Engineer: The target is small ribosomal subunit protein bS6 from unclassified Spirochaetota: MRPYELTVIFPTEEELYRPAKESVSATLKELGGEIVKEDELGERQLAYEIKDRMRGRYVLYVYKLPPEKVIAAEKVFKLETNILKYLFIRAED

The starting binder is a nanobody: EVQLVESGGGVVQPGGSLRLSCVASRIDFDLLAMAWYRQTPGNQRDWLATIRISGYTSYADSVKGRFTVSRDNAKNTVYLQMNSLRPEDTALYYCRDELNDYWGQGTLVTVSS

Modelled complex:
């Protein structure tokens, strides 16, 4: 099982952020992932406006997930209205 | 807006070394996974190396062991150290902000005797 780095940007409002962050963690675990590291990187200015926002809360997830499950995770994340943006990158080959 | 500026390209003989730099501006650099790509005329851009927020690195097989990607977050800079250069490494080299999909303008590397 190969590790992945996943960056996710959430809305700044706690009532939107906290459930969405937990949903990401739950989705990864449900797909068989192991969480190696989960860092709340804080509220930052966005590189450009996303869904009418110029700021977002960044979280870095480092986890192990079977590569075939990344597509399934992306399908879930694309439907989550409280994810502004996400990016999967392998952490190691 | 975000800008990425590559530098350090030039002409070098086979077996030589170059260090490329890419300076990012107007963004929180410590939040970026940065990558290097290269392109020859008439071809798509080829991925070479990535350095992640966590500091982990990965490389394409064609450059593994010869190229090293690194970063200096205090200077908003990502580097590509290129050793044991070959004529087939001749290309326009780009850095990329993987999260936001910004590209630099490129820096030319020519490996020729």
């Amino acid at each position: 099982m190969r590790p992945y780095e996943l960056t996710v940007i959430f809305p700044t409002e706690e009532e939107l952020y906290r459930p969405a962050k937990e949903s990401v963690s739950a989705t990864l675990k449900e797909l068989g992932g192991e969480i190696v590291k989960e860092d709340e990187l804080g509220e930052r200015q966005l590189a450009y406006e996303i869904k009418d926002r110029m700021r977002g809360r960044y979280v870095l997830y480092v986890y192990k997930l079977p590569p075939e499950k990344v597509i399934a995770a992306e399908k879930v994340f694309k439907l989550e209205t409280n994810i502004l943006k996400y990016l999967f990158i392998r952490a190691e080959d | 807006e975000v800008q990425l500026v590559e530098s350090g390209g030039g002409v070098v003989q086979p077996g030589g070394s170059l260090r490329l730099s890419c300076v990012a501006s107007r963004i929180d650099f410590d939040l970026l996974a940065m990558a290097w790509y290269r392109q020859t005329p008439g071809n798509q851009r080829d991925w070479l190396a990535t350095i992640r927020i966590s500091g982990y690195t990965s490389y394409a097989d064609s450059v593994k062991g010869r190229f090293t990607v690194s970063r200096d977050n205090a200077k908003n800079t990502v580097y590509l150290q290129m050793n044991s250069l070959r004529p087939e490494d001749t290309a326009l080299y780009y850095c990329r902000d993987e999260l936001n999909d910004y590209w630099g303008q490129g820096t030319l590397v020519t490996v020729s005797s």

What does the site look like?

Analyst: Target strands offer nonpolar Leu41, Leu60, Leu87 and Ile89 among charged Glu5, Arg44 and Lys85, and a loop adds Ala47 and Tyr48. Numbering is sequential along each chain, with no antibody scheme. The complexes are modeled, so every structure and binding outcome here is a prediction.

Engineer: What do R52Y, T57R and L99Y do in the binder?

Analyst: Arg52 meets target Glu5, Ile89 and Ala91, Thr57 grazes target Glu92, and Leu99 rests on target Thr7, Lys85 and Leu87. The design comes out far behind the start in the prediction. It has no reliable pose to show why.

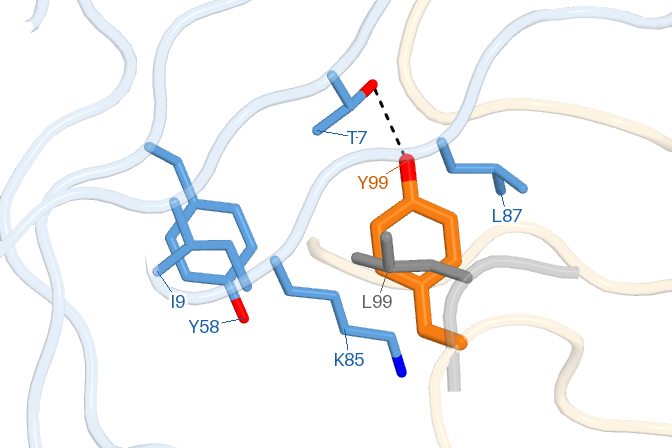
L99Y, old side chain gray and new orange, with target Thr7, Lys85 and Leu87 in blue. Here and below, any dashes link polar atoms that lie close in one sampled model; the discussion ignores those that don't recur across predictions.

Engineer: And I27A with N100D?

Analyst: Both original residues touch target Ala47, and Asn100 also meets target Tyr48. This pair lands far behind in the prediction, without a dependable pose. Thinner packing against the target loop may contribute.

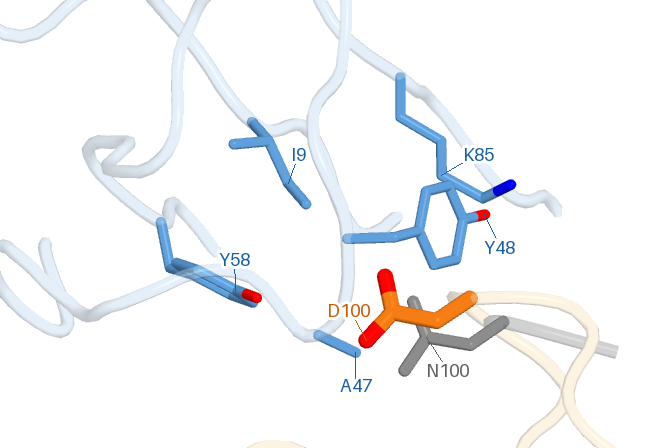
N100D beside target Ala47 and Tyr48.

Engineer: How about I53V and Y59W?

Analyst: Ile53 contacts target Leu60 and hydrogen-bonds through its backbone to target Glu5, while Tyr59 skims target Asp93. The prediction puts this design far ahead, making it the baseline. Val53 keeps those contacts and adds packing against Glu5, while Trp59 stays peripheral. Valine may fit more snugly, but neither mutation is isolated.

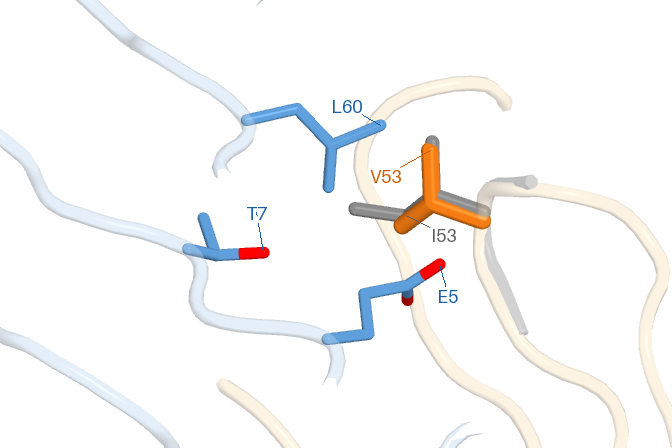
I53V with target Glu5, Thr7 and Leu60.

Engineer: What about V53Y and L99I?

Analyst: Val53 sits against target Glu5 and Leu60, and Leu99 against target Thr7, Lys85 and Leu87. The design comes out far behind the baseline. Its placement is uncertain, so crowding by tyrosine is only a guess.

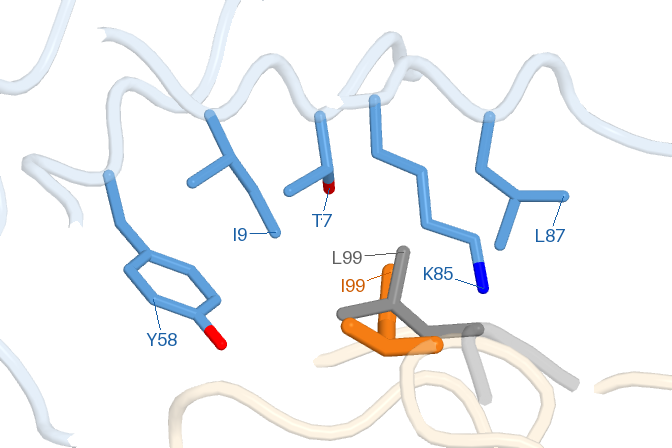
L99I near target Thr7, Lys85 and Leu87.

Engineer: And L31F, S58Y and W59K?

Analyst: Leu31 nestles among target Leu41, Arg44 and Tyr58. Binder Ser58 has no lasting contact, and Trp59 brushes target Asp93. Together the mutations fall far behind in the prediction, leaving no trustworthy pose to interpret.

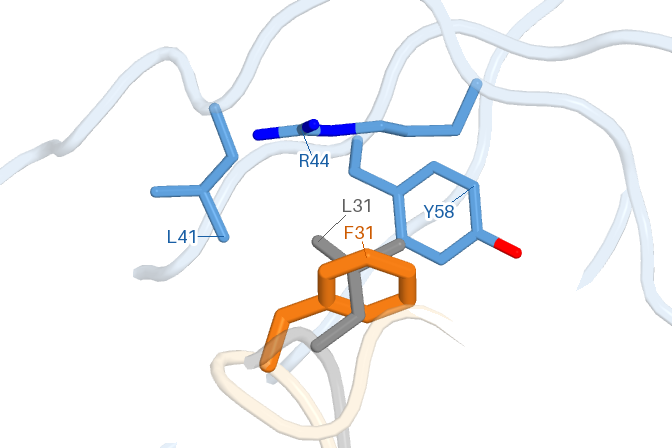
L31F among target Leu41, Arg44 and Tyr58.

Engineer: What happens with R52G, V53P and L99I?

Analyst: Arg52 spans target Glu5 and Ile89 through Ala91, bonding to the Arg90 backbone. The backbones of Val53 and Leu99 bond to target Glu5 and Lys85, respectively. This comes out far behind. Gly52 hardly reaches the target, and Pro53, lacking an amide hydrogen, loses the Glu5 bond. CDR2 gains contacts elsewhere, but binder Asp30 loses target Arg44 and CDR3 loses packing on target Tyr48, suggesting a shifted binder.

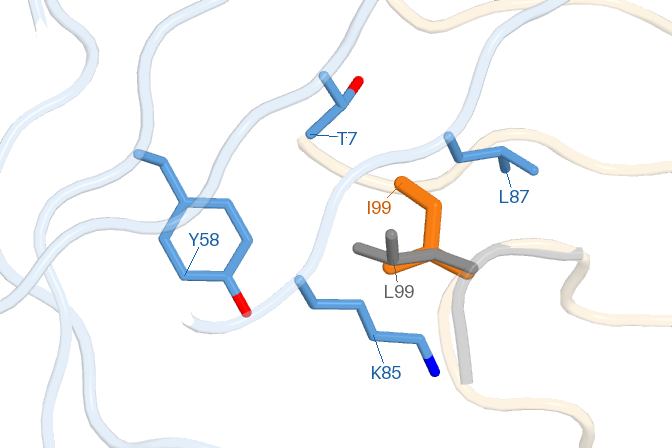
L99I with target Thr7, Tyr58, Lys85 and Leu87.

Engineer: And L99Q with Y102L?

Analyst: Leu99 holds the backbone bond to target Lys85, and Tyr102 leans on target Tyr48. In the prediction, the design ends up far behind. Gln99 loses Lys85, and Leu102 merely grazes target Ala47. New loop contacts from binder Val2 and Asn100 apparently cannot compensate.

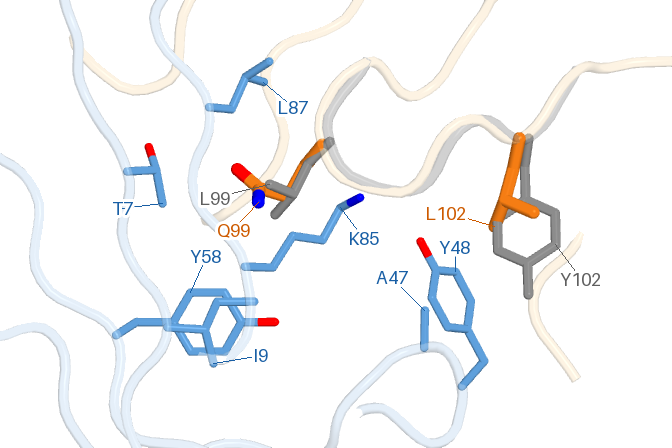
L99Q and Y102L near target Ala47, Tyr48 and Lys85.

Engineer: How do S54N and N100M fare?

Analyst: Ser54 hydrogen-bonds to target Glu5 through both backbone and side chain, and Asn100 touches target Ala47 and Tyr48. The pair comes out far behind, with no settled pose. Losing serine's small hydroxyl could matter.

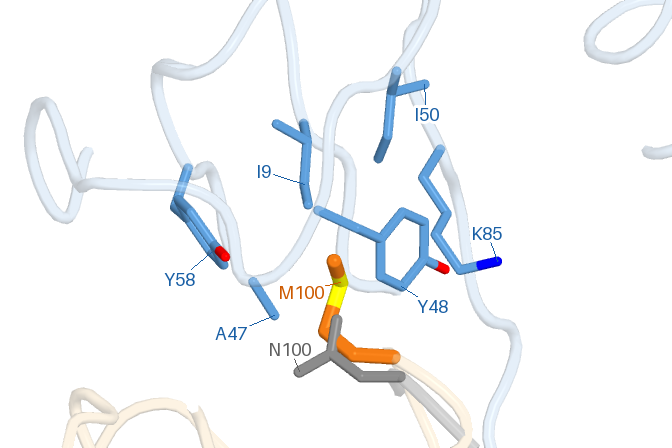
N100M beside target Ala47, Tyr48 and Ile50.

Engineer: What about L31W and S54Y?

Analyst: Leu31 contacts target Leu41, Arg44 and Tyr58, while Ser54 grips target Glu5. The prediction leaves this design far behind. Tyr54 reaches target Asp39, Leu60 and Val62 but gives up the side-chain bond to Glu5. Trp31 loses target Tyr58, and binder Asp30 loses its salt bridge, so the larger rings may displace useful contacts.

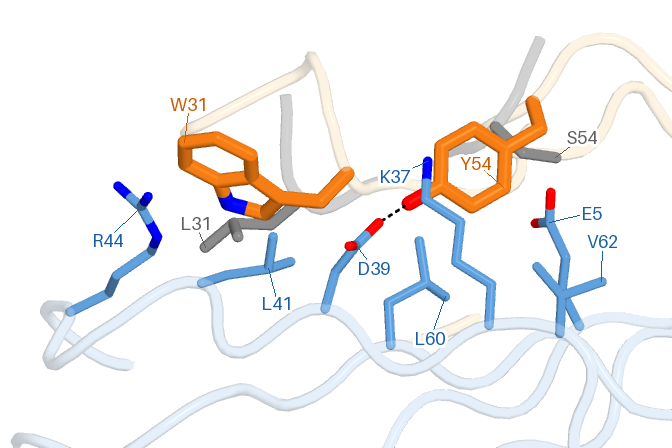
S54Y and L31W with target Glu5, Asp39, Leu41 and Arg44.

Engineer: And L31F, V53Q and Y56F?

Analyst: Leu31 lies by target Leu41 and Arg44, Val53 by target Glu5 and Leu60, and Tyr56 on target Ala91. This set comes out far behind and cannot be placed reliably. Aromatics at binder position 31 may fit poorly, though other mutations always accompany them.

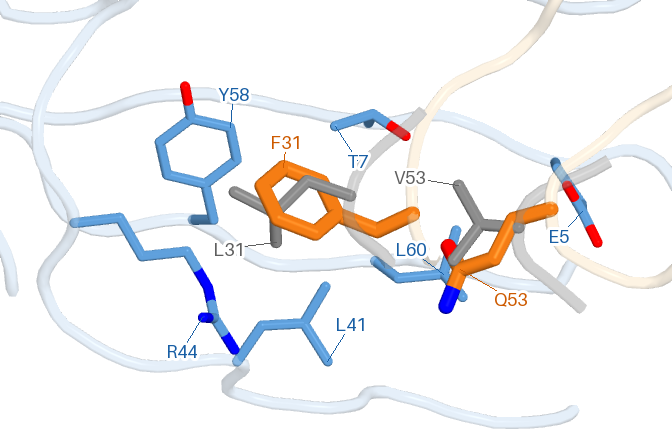
L31F and V53Q near target Glu5, Leu41, Arg44 and Leu60.

Engineer: What do R52D and W59H do?

Analyst: Arg52 lies against target Glu5 and Ile89 through Ala91, and Trp59 skims target Asp93. The design falls far behind in the prediction. No credible pose emerges, but repulsion between aspartate and Glu5 is plausible.

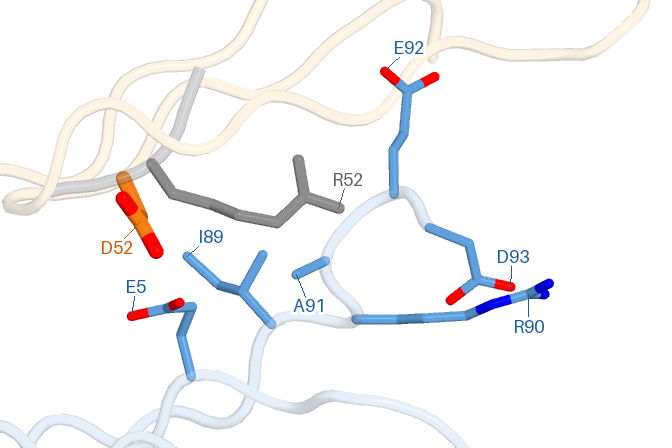
R52D with target Glu5, Ile89, Arg90 and Ala91.

Engineer: And D30N with E98N?

Analyst: Asp30 forms a salt bridge with target Arg44, while Glu98 brushes target Leu87 and Ile89. This pair comes out far behind. Asn30 has no lasting contact and Asn98 remains marginal, which points toward the lost charge pair as the cause.

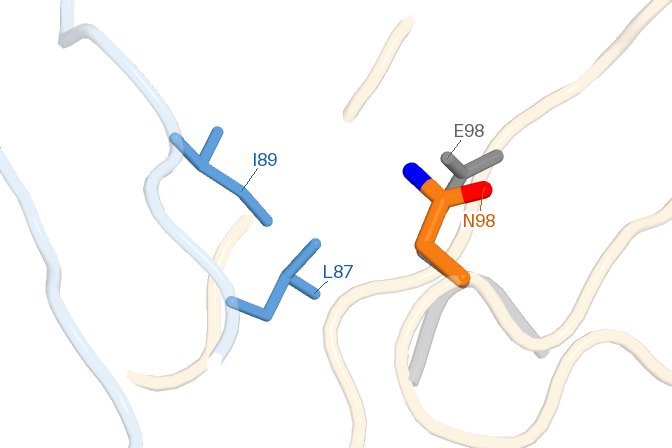
E98N beside target Leu87 and Ile89.

Engineer: How about D30E, L99Y and N100L?

Analyst: Asp30 pairs with target Arg44, Leu99 covers target Thr7, Lys85 and Leu87, and Asn100 meets the target loop. The prediction places the design far behind. Without a dependable pose, the cause stays open.

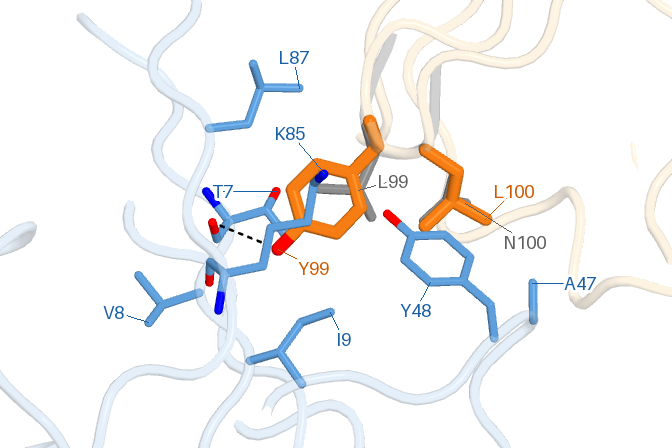
L99Y and N100L near target Thr7, Ala47, Tyr48 and Leu87.

Engineer: And S58F with W59Y?

Analyst: Binder Ser58 has no steady partner, and Trp59 only grazes target Asp93. This comes out behind, though not far. Phe58 gains target Ile89, Arg90 and Glu92, while Tyr59 loses contact. Binder Arg52 trades its bond to target Arg90 for a salt bridge with target Glu5. These contacts do not clearly explain the decline.

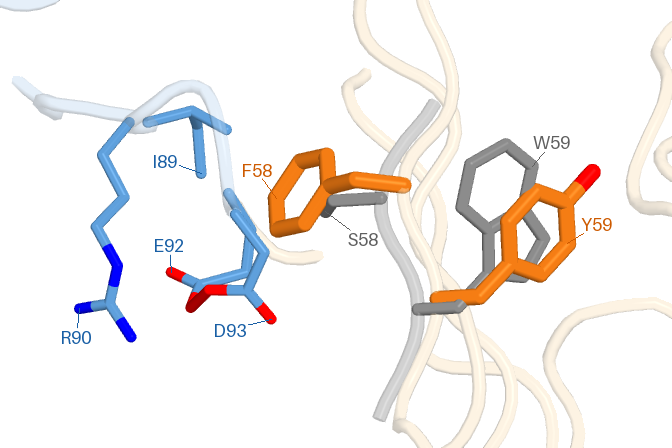
S58F and W59Y with target Ile89, Arg90, Glu92 and Asp93.

Engineer: What about R52T and Y56F?

Analyst: Arg52 contacts target Glu5 and Ile89 through Ala91, and Tyr56 also touches Ala91. The design comes out ahead in the prediction and becomes the baseline. Thr52 hydrogen-bonds to Glu5 and retains Ile89, while Phe56 adds target Val62. A short hydroxyl side chain may suit the glutamate, but either mutation could contribute.

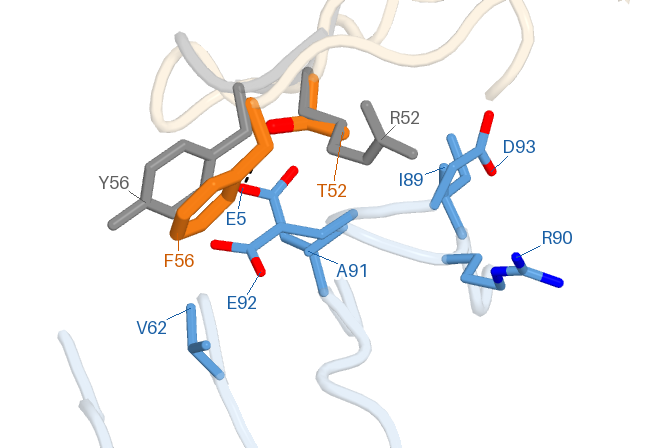
R52T and Y56F near target Glu5, Val62, Ile89 and Ala91.

Engineer: And D30Y, S54V and L99Q?

Analyst: Asp30 pairs with target Arg44, Ser54 bonds to target Glu5, and Leu99 rests on target Thr7 and Leu87. These mutations land far behind in the prediction. The pose is unresolved, but removing a charge, a hydroxyl and a nonpolar side chain probably costs several anchors.

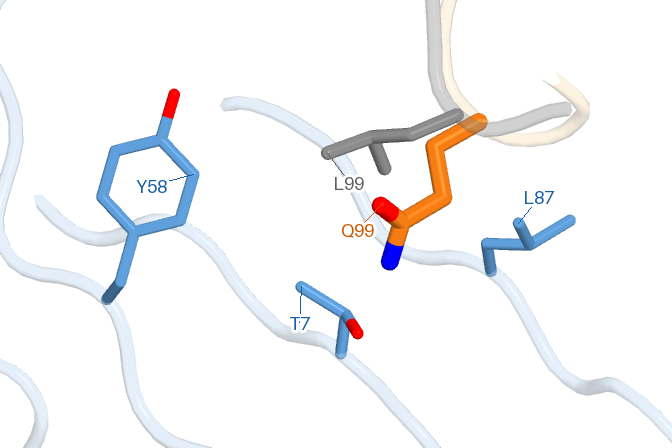
L99Q laid onto the earlier design's pose, with target Thr7, Tyr58 and Leu87.

Engineer: How do F56Y, L99F and N100Y fare?

Analyst: Phe56 touches target Val62 and Ala91, Leu99 target Thr7, Lys85 and Leu87, and Asn100 target Ala47 and Tyr48. This design comes out ahead and takes over as baseline. Tyr56 keeps the same partners, and Phe99 extends to target Ile9 and Tyr86. Tyr100 adds target Leu46 and Lys85, plus hydrogen bonds to target Tyr58 and the Ala47 backbone. Broader CDR3 contact may outweigh the lost salt bridge between binder Asp101 and target Lys85.

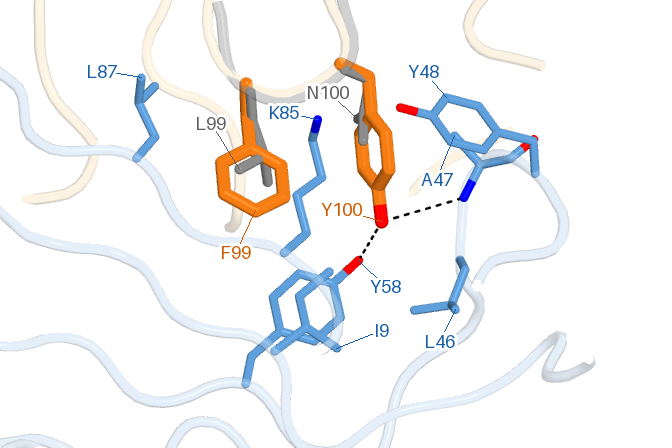
L99F and N100Y with target Ile9, Leu46, Ala47, Tyr58 and Lys85.

Engineer: Which design is best overall?

Analyst: That one, far ahead of the start in the prediction, carrying R52T, I53V, Y59W, L99F and N100Y: EVQLVESGGGVVQPGGSLRLSCVASRIDFDLLAMAWYRQTPGNQRDWLATITVSGYTSWADSVKGRFTVSRDNAKNTVYLQMNSLRPEDTALYYCRDEFYDYWGQGTLVTVSS

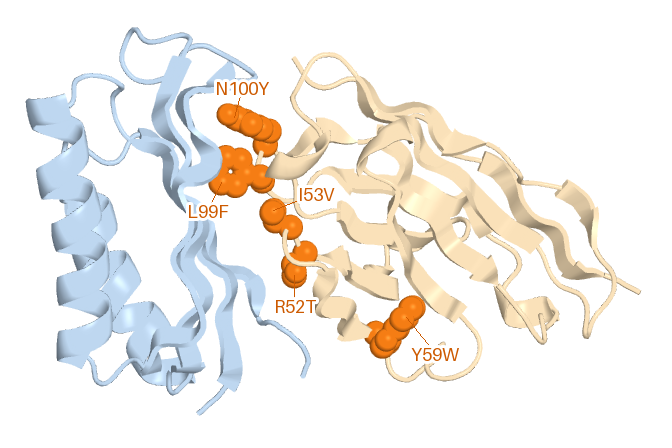
The final complex, target pale blue and binder pale orange, with side chains that differ from the start as orange spheres.

Engineer: What does this target want from a binder?

Analyst: In CDR1, the predictions favor acidic Asp28 and Asp30 facing target Arg44, with Leu31 packed alongside. In CDR2, they favor compact residues around target Glu5: hydroxyls at 52 and 54, and valine at 53. Either tyrosine or phenylalanine at 56 can cover target Val62 and Ala91. In CDR3, they favor aromatics, with Phe99 on the strands and Tyr100 and Tyr102 against target Tyr48.

They disfavor designs that replace Asp30, enlarge positions 31, 53 or 54, put an acid at 52, or carry tyrosine, glutamine or isoleucine at 99. Because the mutations come in groups, each preference remains an inference.